The target was an ankyrin repeat domain-containing protein from Heyndrickxia: MKKEPLNIEIIREFIVAAHGNFEEVKRLVSKEPDLIHSVINWGGDDWESGLGAAAHTGNKEIAVWLLENGARMDIFAAAMLGHLNIVKEILNVYPDVIHSKGPHGIPLIRHAQIGGECALPVYEYLKSIVPEVSNK

The starting binder was an antibody Fv: VH: EVQLVQSGAEVKKPGSSVKVSCKASGGTSRFAADSWVRQAPGQGLEWMGVIIPLFRLTNYAQKFQGRVTITADESTSTAYMELSSLRSEDTAVYYCARTSPDGLFNLLYYWGQGTLVTVSS VL: NFMLTQPHSVSESPGKTVTISCTRSSGSITDKYVQWYQQRPGSAPTTVIYENWNRASGVPDRFSGSIDSSSNSASLTISGLKTEDEADYYCQSAGDSSFIVVFGGGTKLTVL

Predicted structure:
């Protein structure tokens, strides 16, 4: 028989937890493994997965755990985690993705920035190819 | 630029409550988190709790569980912190602080000017 | 959760360099970003360093932040000390639980 769609409230709890509460992420996924793939719409074009939440917050341990449990890699998580080869290959095929925004409108290059030292090669790469943007 | 302006100083008796307001201007951030931090005379900074309106979430430091209530009114861009059952040890300057728009929800960036609350008999 | 330990006070002469440490008690300092706040007497805190090493708007480049994983600490370094730098300095990091904030105890900087 087909499983019923997950309740939006447990999805919201999981996505909120993925912003930094690793114990709660593990607890929720142990109860409902299908949360791994869940995504919430916060309004408009603001969509967020658990991996997306971990990525824009620099939560490497959560991001890696979600990926090891079957979360779908994307360029934003790859940038935060410092996966230069993944970021380069996606942009080689689809160059306009460099202008893509992740959850809450957070730009791709910001994900590399929040990734810190391990993501520095990605940050420098993106900085080298992003057109100059006014900081006014 | 975000500016946080707090309500004025208050003098309270033990056992009463205080409600401090924090009005934001100079920007709107749907994704900002507002924390409340207090500082007793001569002491360091003490985090009390946070509100994240988008998530409909409040979280309070263990020390203040049951005594603090943090709320927000998005229509007026104002956050509130209410502390009940006041004691003389609650005499402090109370600050609101907000995260930056692209920042993390638990890294404070903008600070209000502070509100002195004095609790005395 | 963890604690962030700062020296109670540091002092140095104008024109010199001072470093204020912020040591994390458990877990790695590299797990969470560190903020630095300046608080002049009678004033609210203001952000000087965010996310380990980025200067806040308007902060002079003589202020810098660093991370040392071997000592499990963050540091705020102020070069070319000026008398106006005399203030209390606080580090802050994210806690282990969702949205929790952890402050260091604060350091009083005296410029002699």
């Amino acid at each position: 028989m087909k499983k019923e769609p997950l309740n939006i409230e447990i999805i919201r709890e999981f996505i909120v937890a993925a912003h930094g509460n690793f114990e709660e992420v593990k607890r929720l996924v142990s109860k409902e493994p299908d949360l791994i793939h869940s995504v919430i719409n916060w309004g408009g074009d603001d969509w967020e997965s658990g991996l997306g939440a971990a990525a824009h917050t620099g939560n490497k341990e959560i991001a890696v755990w979600l990926l090891e449990n079957g979360a779908r890699m994307d360029i934003f998580a790859a940038a935060m985690l410092g996966h230069l080869n993944i970021v380069k290959e996606i942009l080689n095929v689809y160059p306009d993705v460099i202008h893509s925004k992740g959850p809450h409108g957070i730009p791709l290059i910001r994900h590399a920035q929040i990734g810190g030292e391990c993501a520095l090669p990605v940050y420098e790469y993106l900085k080298s190819i992003v057109p100059e943007v006014s900081n006014k | 630029e975000v500016q946080l302006v707090q309500s004025g100083a208050e003098v309270k008796k033990p056992g009463s409550s205080v409600k401090v307001s924090c009005k934001a201007s100079g920007g709107t951030s749907r994704f900002a988190a507002d924390s409340w931090v207090r500082q007793a005379p001569g002491q360091g900074l003490e985090w009390m709790g946070v509100i994240i309106p988008l998530f409909r979430l409040t979280n309070y430091a263990q020390k203040f569980q049951g005594r603090v209530t943090i709320t927000a009114d998005e229509s007026t861009s104002t956050a509130y912190m209410e502390l009940s059952s006041l004691r003389s040890e609650d005499t402090a300057v109370y600050y609101c602080a907000r995260t930056s728009p692209d920042g993390l929800f638990n890294l404070l960036y903008y600070w209000g000017q502070g509100t002195l609350v004095t609790v005395s008999s | 959760n963890f604690m962030l330990t700062q020296p109670h006070s540091v002092s140095e002469s104008p024109g010199k360099t001072v470093t204020i440490s912020c040591t994390r008690s458990s877990g790695s300092i590299t797990d969470k970003y560190v903020q630095w706040y300046q608080q002049r007497p009678g004033s609210a805190p203001t952000t000087v360093i965010y996310e380990n090493w980025n200067r806040a708007s308007g902060v002079p480049d003589r202020f810098s932040g660093s991370i040392d994983s071997s000592s499990n600490s963050a540091s705020l370094t102020i070069s070319g000390l000026k008398t106006e730098d005399e203030a209390d300095y606080y580090c802050q990091s994210a806690g282990d639980s969702s949205f929790i904030v952890v402050f260091g105890g604060g350091t009083k900087l005296t410029v002699l």

Binder residues are marked HC (heavy chain) or LC (light chain), and unmarked residues belong to the target. Numbering runs sequentially along each chain. All structures and binding effects here were computed, and only experiments could confirm them.

The site ran from Val16, His19 and Trp42, across Thr57 and Asn59, to His104, Arg110 and Ile114. CDR-H2 covered Val16, His19 and Trp42, with CDR-L3 alongside, and CDR-H1 reached His104. CDR-H3 spanned the middle, while CDR-L1 and CDR-L2 met the helix bearing Arg110 and Ile114. Each trial was built on, and compared with, the best design so far, called the template.

Trial 1 made HC F55L, where the phenylalanine had rested against Val16, His19 and Trp42. Predicted affinity increased, and the variant became the template. Leucine kept those partners and added a hydrogen bond from its backbone to Arg12, which HC Arg56 now touched too. A smaller hydrophobic side chain may have let the loop settle more closely.

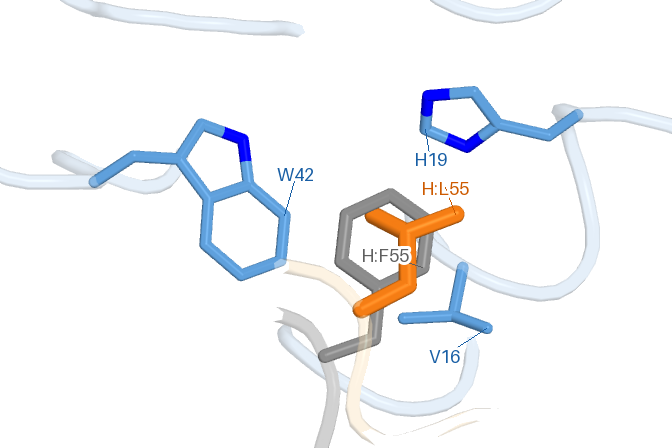
HC F55L is shown near Val16, His19 and Trp42, with the old side chain gray, the new one orange and target residues blue. Only one of the repeated predictions is pictured each time, with dashes for its possible hydrogen bonds; the discussion ignores those that don't recur across predictions.

Trial 2 tested HC R30Y. The arginine had hydrogen-bonded to the Trp42 backbone and formed a salt bridge with Asp46. Computed binding hardly moved, so the template stayed. Tyrosine lay against Asp46 and hydrogen-bonded to it, which probably offset the lost charge pairing.

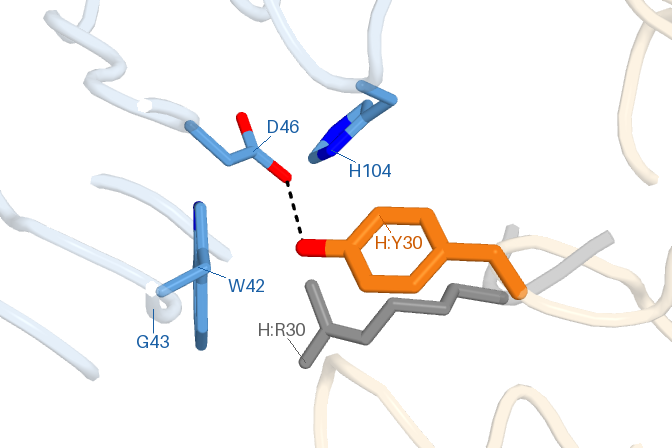
HC R30Y is shown with Trp42, Asp46 and His104.

Trial 3 paired HC A32P with LC S97N. The alanine had no lasting target contact, and the serine only grazed Gly20. The pair outperformed the template in silico by a wide margin and was carried forward. LC Asn97 packed against Asn21, while HC Arg30 left the Trp42 backbone, formed a salt bridge with Asp45 and touched His104 and Gly105. Proline made no steady contact but may have stiffened CDR-H1 in a useful shape. The contributions of the two mutations could not be separated.

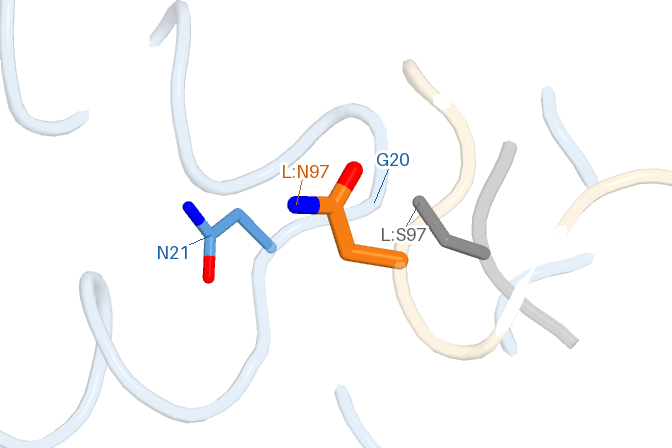
LC S97N is shown beside Gly20 and Asn21.

Trial 4 combined HC R56Y, LC N97Q and LC S98L. The arginine had paired with Glu9 while lying near Arg12, and the asparagine had touched Asn21. The serine had hydrogen-bonded to Asn59 and, backbone to backbone, to Gly20. Computed binding went down, and the set was dropped. Tyrosine reached Arg12 and Trp42, and leucine spread over Val16, His19, Gly20 and Asn21, but glutamine found no stable partner. The added packing apparently did not repay the lost polar interactions, which included the serine's hydrogen bonds and the HC Arg30 salt bridge.

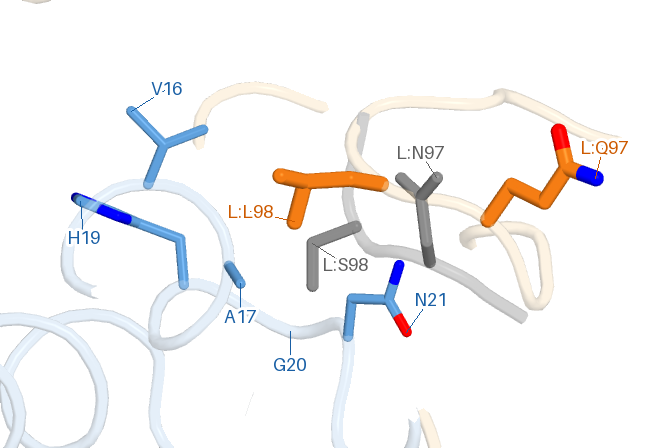
LC S98L and LC N97Q are shown near Val16, His19, Gly20 and Asn21, with the old binder overlaid on the new pose.

In trial 5, HC D102Y replaced an aspartate that lay against Arg110 and hydrogen-bonded to it through its own backbone. The mutation was predicted to be tolerated, without benefit, and was not kept. Tyrosine preserved these interactions and also reached Ile106 and Pro107. This suggested that the backbone bond mattered more than the negative charge.

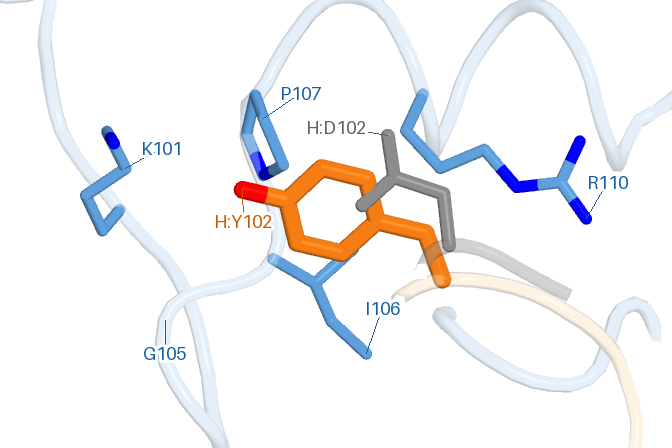
HC D102Y is shown with Ile106, Pro107 and Arg110.

Trial 6 introduced HC F31N, HC F105T and LC S98N. HC Phe31 had contacted His56 and His104, HC Phe105 had met His19, and LC Ser98 had held Gly20 and Asn59. The variant underperformed in silico and was set aside. HC Asn31 retained only His104, HC Thr105 lost steady contact, and LC Asn98 kept Gly20 but traded Asn59 for the His19 backbone. Reduced nonpolar cover over the histidines was a plausible cause, though no mutation was isolated.

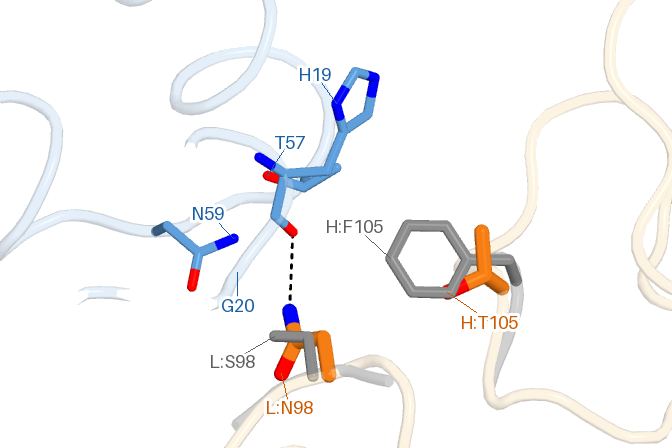
LC S98N and HC F105T are shown among His19, Gly20, Thr57 and Asn59.

Trial 7, LC S98G, removed the side chain of that same serine beside Gly20 and Asn59. Predicted affinity was essentially unchanged, and the template stood. Glycine lost the Asn59 hydrogen bond but kept the backbone link to Gly20, so the serine hydroxyl seemed dispensable.

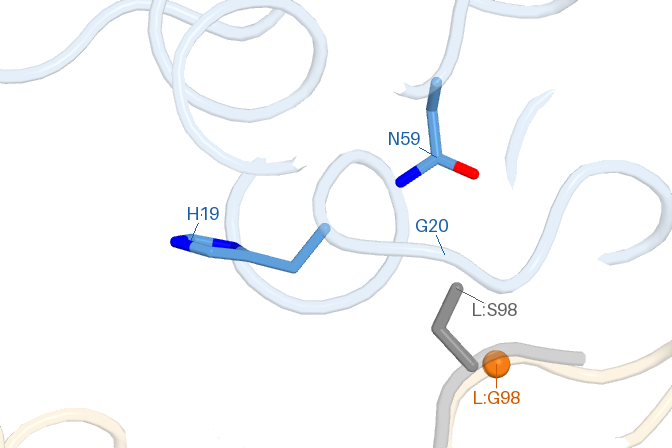
LC S98G is shown with His19, Gly20 and Asn59.

Trial 8 joined LC Y33Q to LC N97H. The tyrosine had leaned on Ile114 and hydrogen-bonded to the backbones of Gln113 and Ile114, while the asparagine had contacted Asn21. Together they were predicted to be damaging, and neither was retained. Histidine still touched Asn21, but glutamine kept only the bond to Ile114, and LC Phe99 slipped off Val16. A looser hold on the helix end may have contributed, although the histidine could not be cleared.

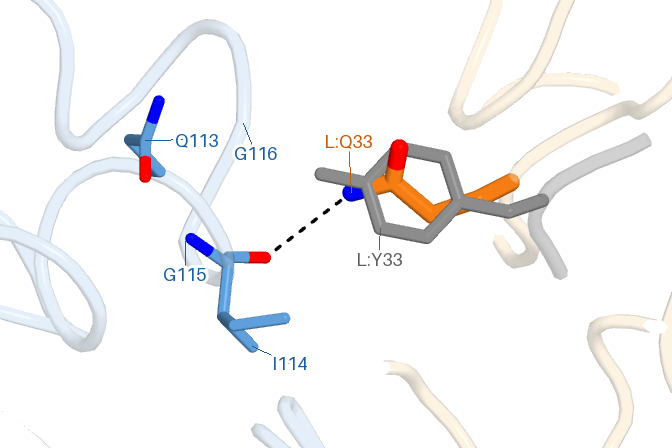
LC Y33Q is shown beside Gln113, Ile114, Gly115 and Gly116.

Trial 9 made LC Y33H, LC A56P and LC S98R. The tyrosine had engaged Gln113 and Ile114, the serine Gly20 and Asn59, and the alanine nothing consistently. Computed binding stayed about level, leaving the template in place. Histidine both touched Ile114 and bonded to its backbone, arginine kept the Gly20 backbone link and lay against Asn59, and proline remained out of contact. Preserving the main anchors probably explained the neutral result.

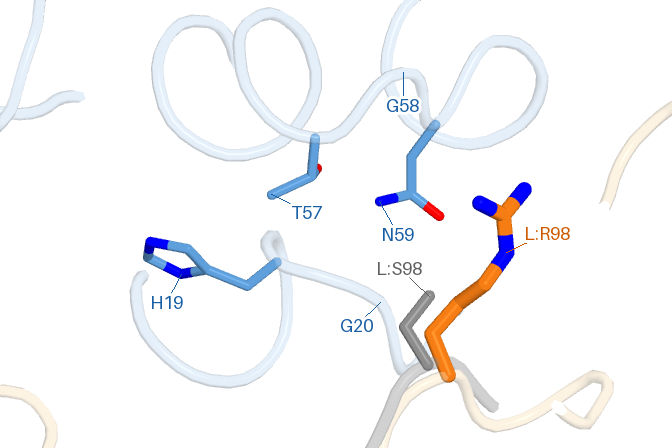
LC S98R is shown near His19, Gly20, Thr57 and Asn59.

Trial 10 brought together HC L57F, HC F105I and LC Y33K. The leucine had touched Val16, the phenylalanine His19, and the tyrosine Gln113 and Ile114. The combination was predicted to be advantageous and became the template. HC Phe57 stayed on Val16, HC Ile105 only brushed His19, and LC Lys33 kept the hydrogen bond to the Ile114 backbone. Elsewhere, HC Phe31 gained His19 and LC Phe99 gained Gly20. Lysine may suit the exposed carbonyls at a helix end, but the contacts did not single out a cause.

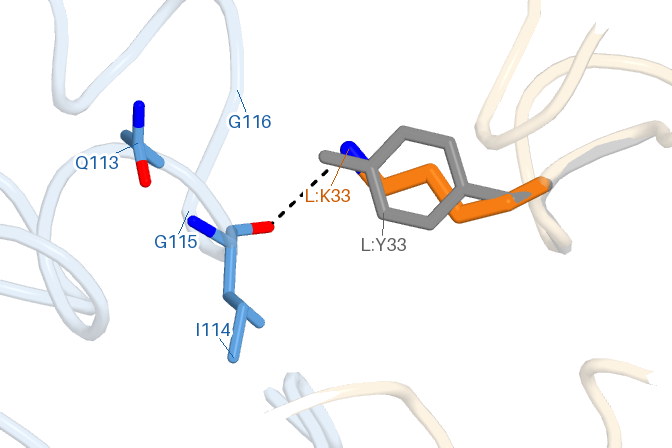
LC Y33K is shown beside Gln113, Ile114, Gly115 and Gly116.

In trial 11, HC L54W enlarged a leucine that had packed against Trp42 and His104. Predicted affinity decreased, so leucine stayed. Tryptophan held only His104, while HC Arg30 lost Asp45 and His104, and HC Phe31 lost His19. The indole was probably too bulky for this spot and disturbed the neighboring CDR-H1.

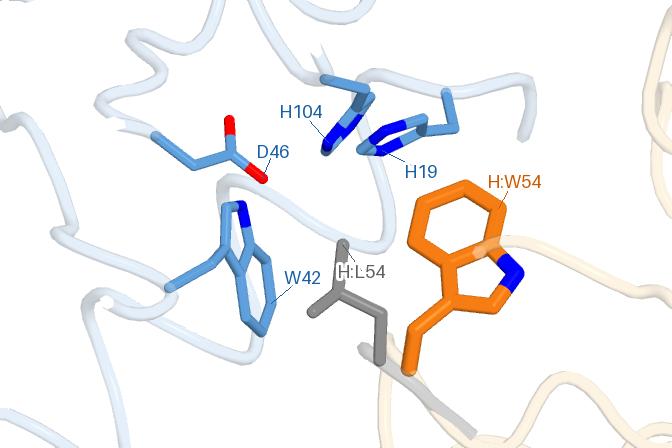
HC L54W is shown with His19, Trp42, Asp46 and His104.

Trial 12 combined HC L55W, HC R56W and HC I105N. The leucine had covered Val16, His19 and Trp42, both it and the arginine had bonded to Arg12 through their backbones, and the isoleucine had skimmed His19. Computed binding went down sharply, and all were discarded. HC Trp55 kept the packing and HC Asn105 reached Thr57 and Ile114, but the bonds to Arg12 vanished. HC Phe31 and HC Leu54 also lost histidine contacts. Adjacent tryptophans may have crowded CDR-H2 out of position, though the asparagine could have shared the blame.

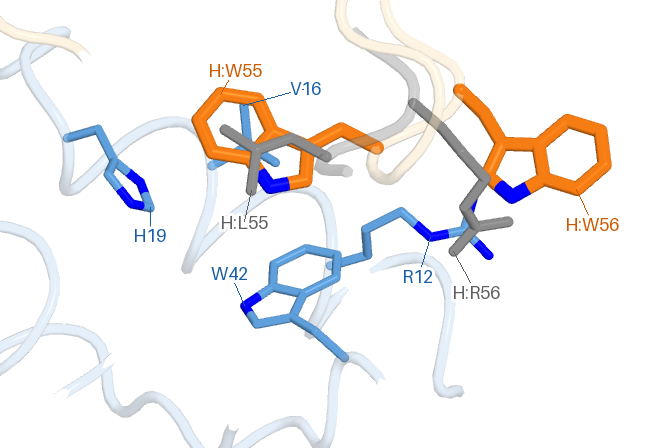
HC L55W and HC R56W are shown against Arg12, Val16, His19 and Trp42.

Trial 13 tested HC L54V with HC L104F. The first leucine had contacted Trp42 and His104, and the second Thr57 and Ile114. This pair underperformed the template in silico and was not adopted. Valine reached only Trp42, and phenylalanine only Thr57. Each leucine seemed shaped to bridge its partners in a way its equally nonpolar replacement could not, and either loss might have been responsible.

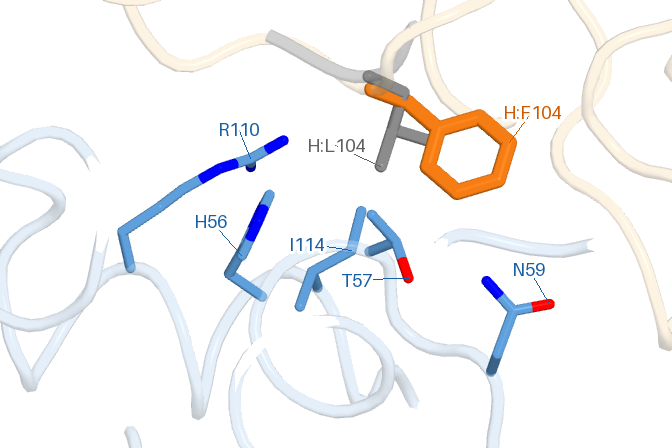
HC L104F is shown near His56, Thr57, Arg110 and Ile114.

Trial 14 made LC S98D at the serine bonded to Gly20 and Asn59. The variant performed like the template in silico and did not replace it. Aspartate preserved the hydrogen bonds and packed against Gly20, which LC Phe99 released. As with glycine and arginine, the backbone appeared to matter more than side-chain size or charge.

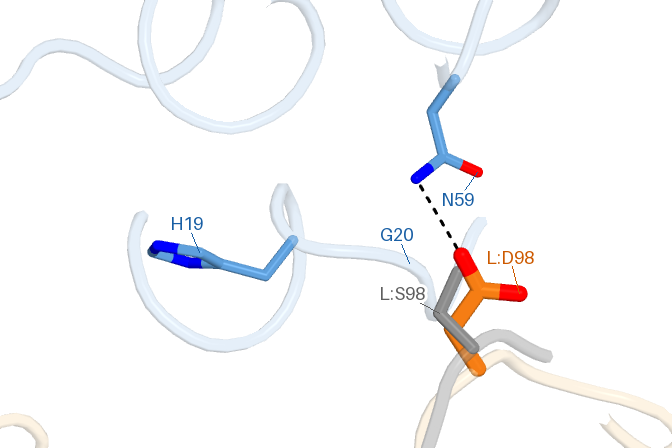
LC S98D is shown with His19, Gly20 and Asn59.

Trial 15, LC V101A, trimmed a CDR-L3 valine with no persistent target contact. It was predicted to be tolerated but no better, so valine remained. Alanine also stayed clear of the target, which likely explained the indifference. New contacts from LC Lys33 to Gln113 and Ile114 brought no evident benefit.

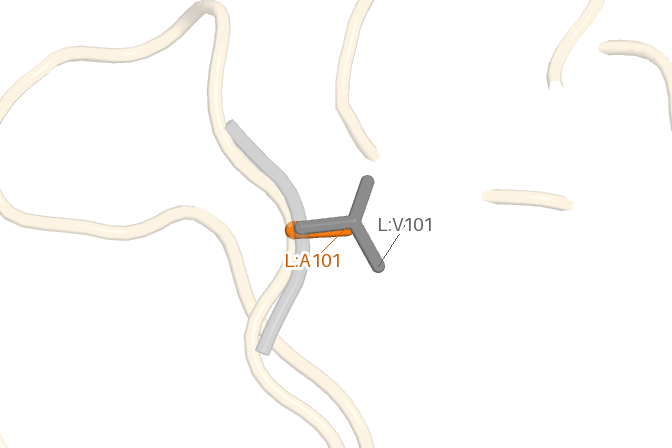
LC V101A is shown with no target residue near enough to draw.

Trial 16 reversed two charges with HC D102K and LC K33E. The aspartate's backbone had bonded to Arg110, and the lysine had bonded to the Ile114 backbone. Predicted affinity decreased steeply, and the template was unchanged. HC Lys102 sat beside Arg110 without the hydrogen bond, and LC Glu33 disengaged. LC Glu51 also lost its salt bridge to Arg110, and HC Leu104 left Thr57. Both mutations were plausible culprits, since lysine repels arginine and a carboxylate cannot donate a hydrogen bond to a backbone carbonyl.

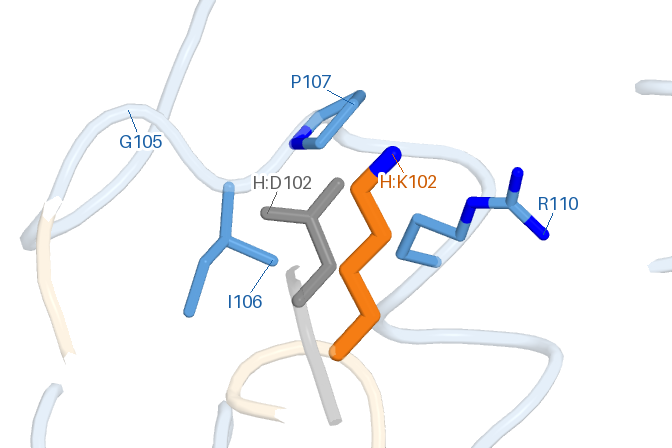
HC D102K is shown with Gly105, Ile106, Pro107 and Arg110.

Trial 17 introduced HC L54E, HC F57E and HC I105Q. The leucine had rested on Trp42 and His104, the phenylalanine on Val16, and the isoleucine lightly on His19. The set was predicted to be damaging and was left out. HC Glu54 kept Trp42 and hydrogen-bonded to His104 but lay close to Asp46. HC Glu57 remained on Val16, HC Gln105 bonded to the His19 backbone, and CDR-L3 lost contacts with Gly20, Asn21 and Asn59. Repulsion from Asp46 and the cost of placing charges on nonpolar surface probably outweighed the new bonds.

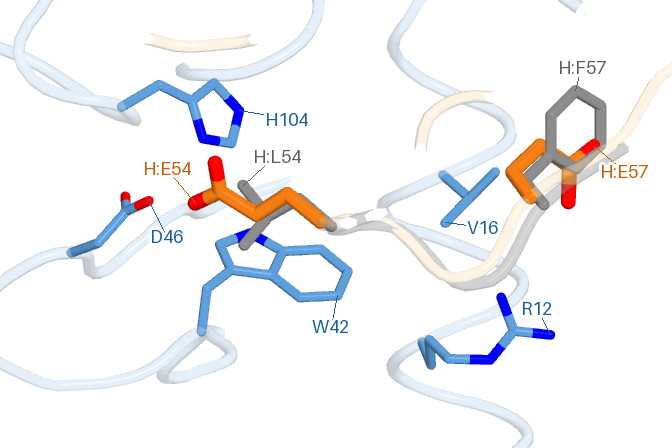
HC L54E and HC F57E are shown among Val16, Trp42, Asp46 and His104.

The best design overall was the template from trial 10, which far outperformed the start in silico. It carried HC A32P, HC F55L, HC L57F, HC F105I, LC Y33K and LC S97N.

Its sequence was: VH: EVQLVQSGAEVKKPGSSVKVSCKASGGTSRFPADSWVRQAPGQGLEWMGVIIPLLRFTNYAQKFQGRVTITADESTSTAYMELSSLRSEDTAVYYCARTSPDGLINLLYYWGQGTLVTVSS VL: NFMLTQPHSVSESPGKTVTISCTRSSGSITDKKVQWYQQRPGSAPTTVIYENWNRASGVPDRFSGSIDSSSNSASLTISGLKTEDEADYYCQSAGDNSFIVVFGGGTKLTVL

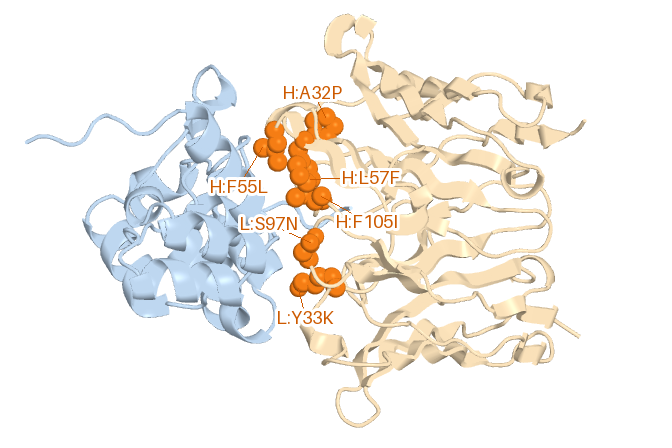
The whole final complex is shown with the target pale blue, the binder pale orange and side chains that differ from the start as orange spheres.

For this target, the predictions favored a closely fitted hydrophobic center. HC Leu54, HC Leu55 and HC Phe57 covered the patch formed by Val16, His19, Trp42 and His104, with the aromatic HC Phe31 and LC Phe99 alongside, while HC Leu104 bridged Thr57 and Ile114. Around that center, they favored backbone hydrogen bonds to Arg12, Gly20 and Arg110, an acid at LC 51 facing Arg110, and a donor such as lysine at LC 33 facing the Ile114 backbone. HC Pro32 and LC Asn97 were favored as a pair, and HC Phe57, HC Ile105 and LC Lys33 as a group. LC 98 accepted varied side chains, and HC 30 and HC 102 each accepted tyrosine.

The predictions argued against extra bulk at HC 54. On the less direct evidence of combined mutations, they also disfavored tryptophans at HC 55 and HC 56, valine at HC 54 with phenylalanine at HC 104, polar replacements in the hydrophobic center or at HC 105, a positive charge beside Arg110, and acids facing Asp46 or the Ile114 backbone.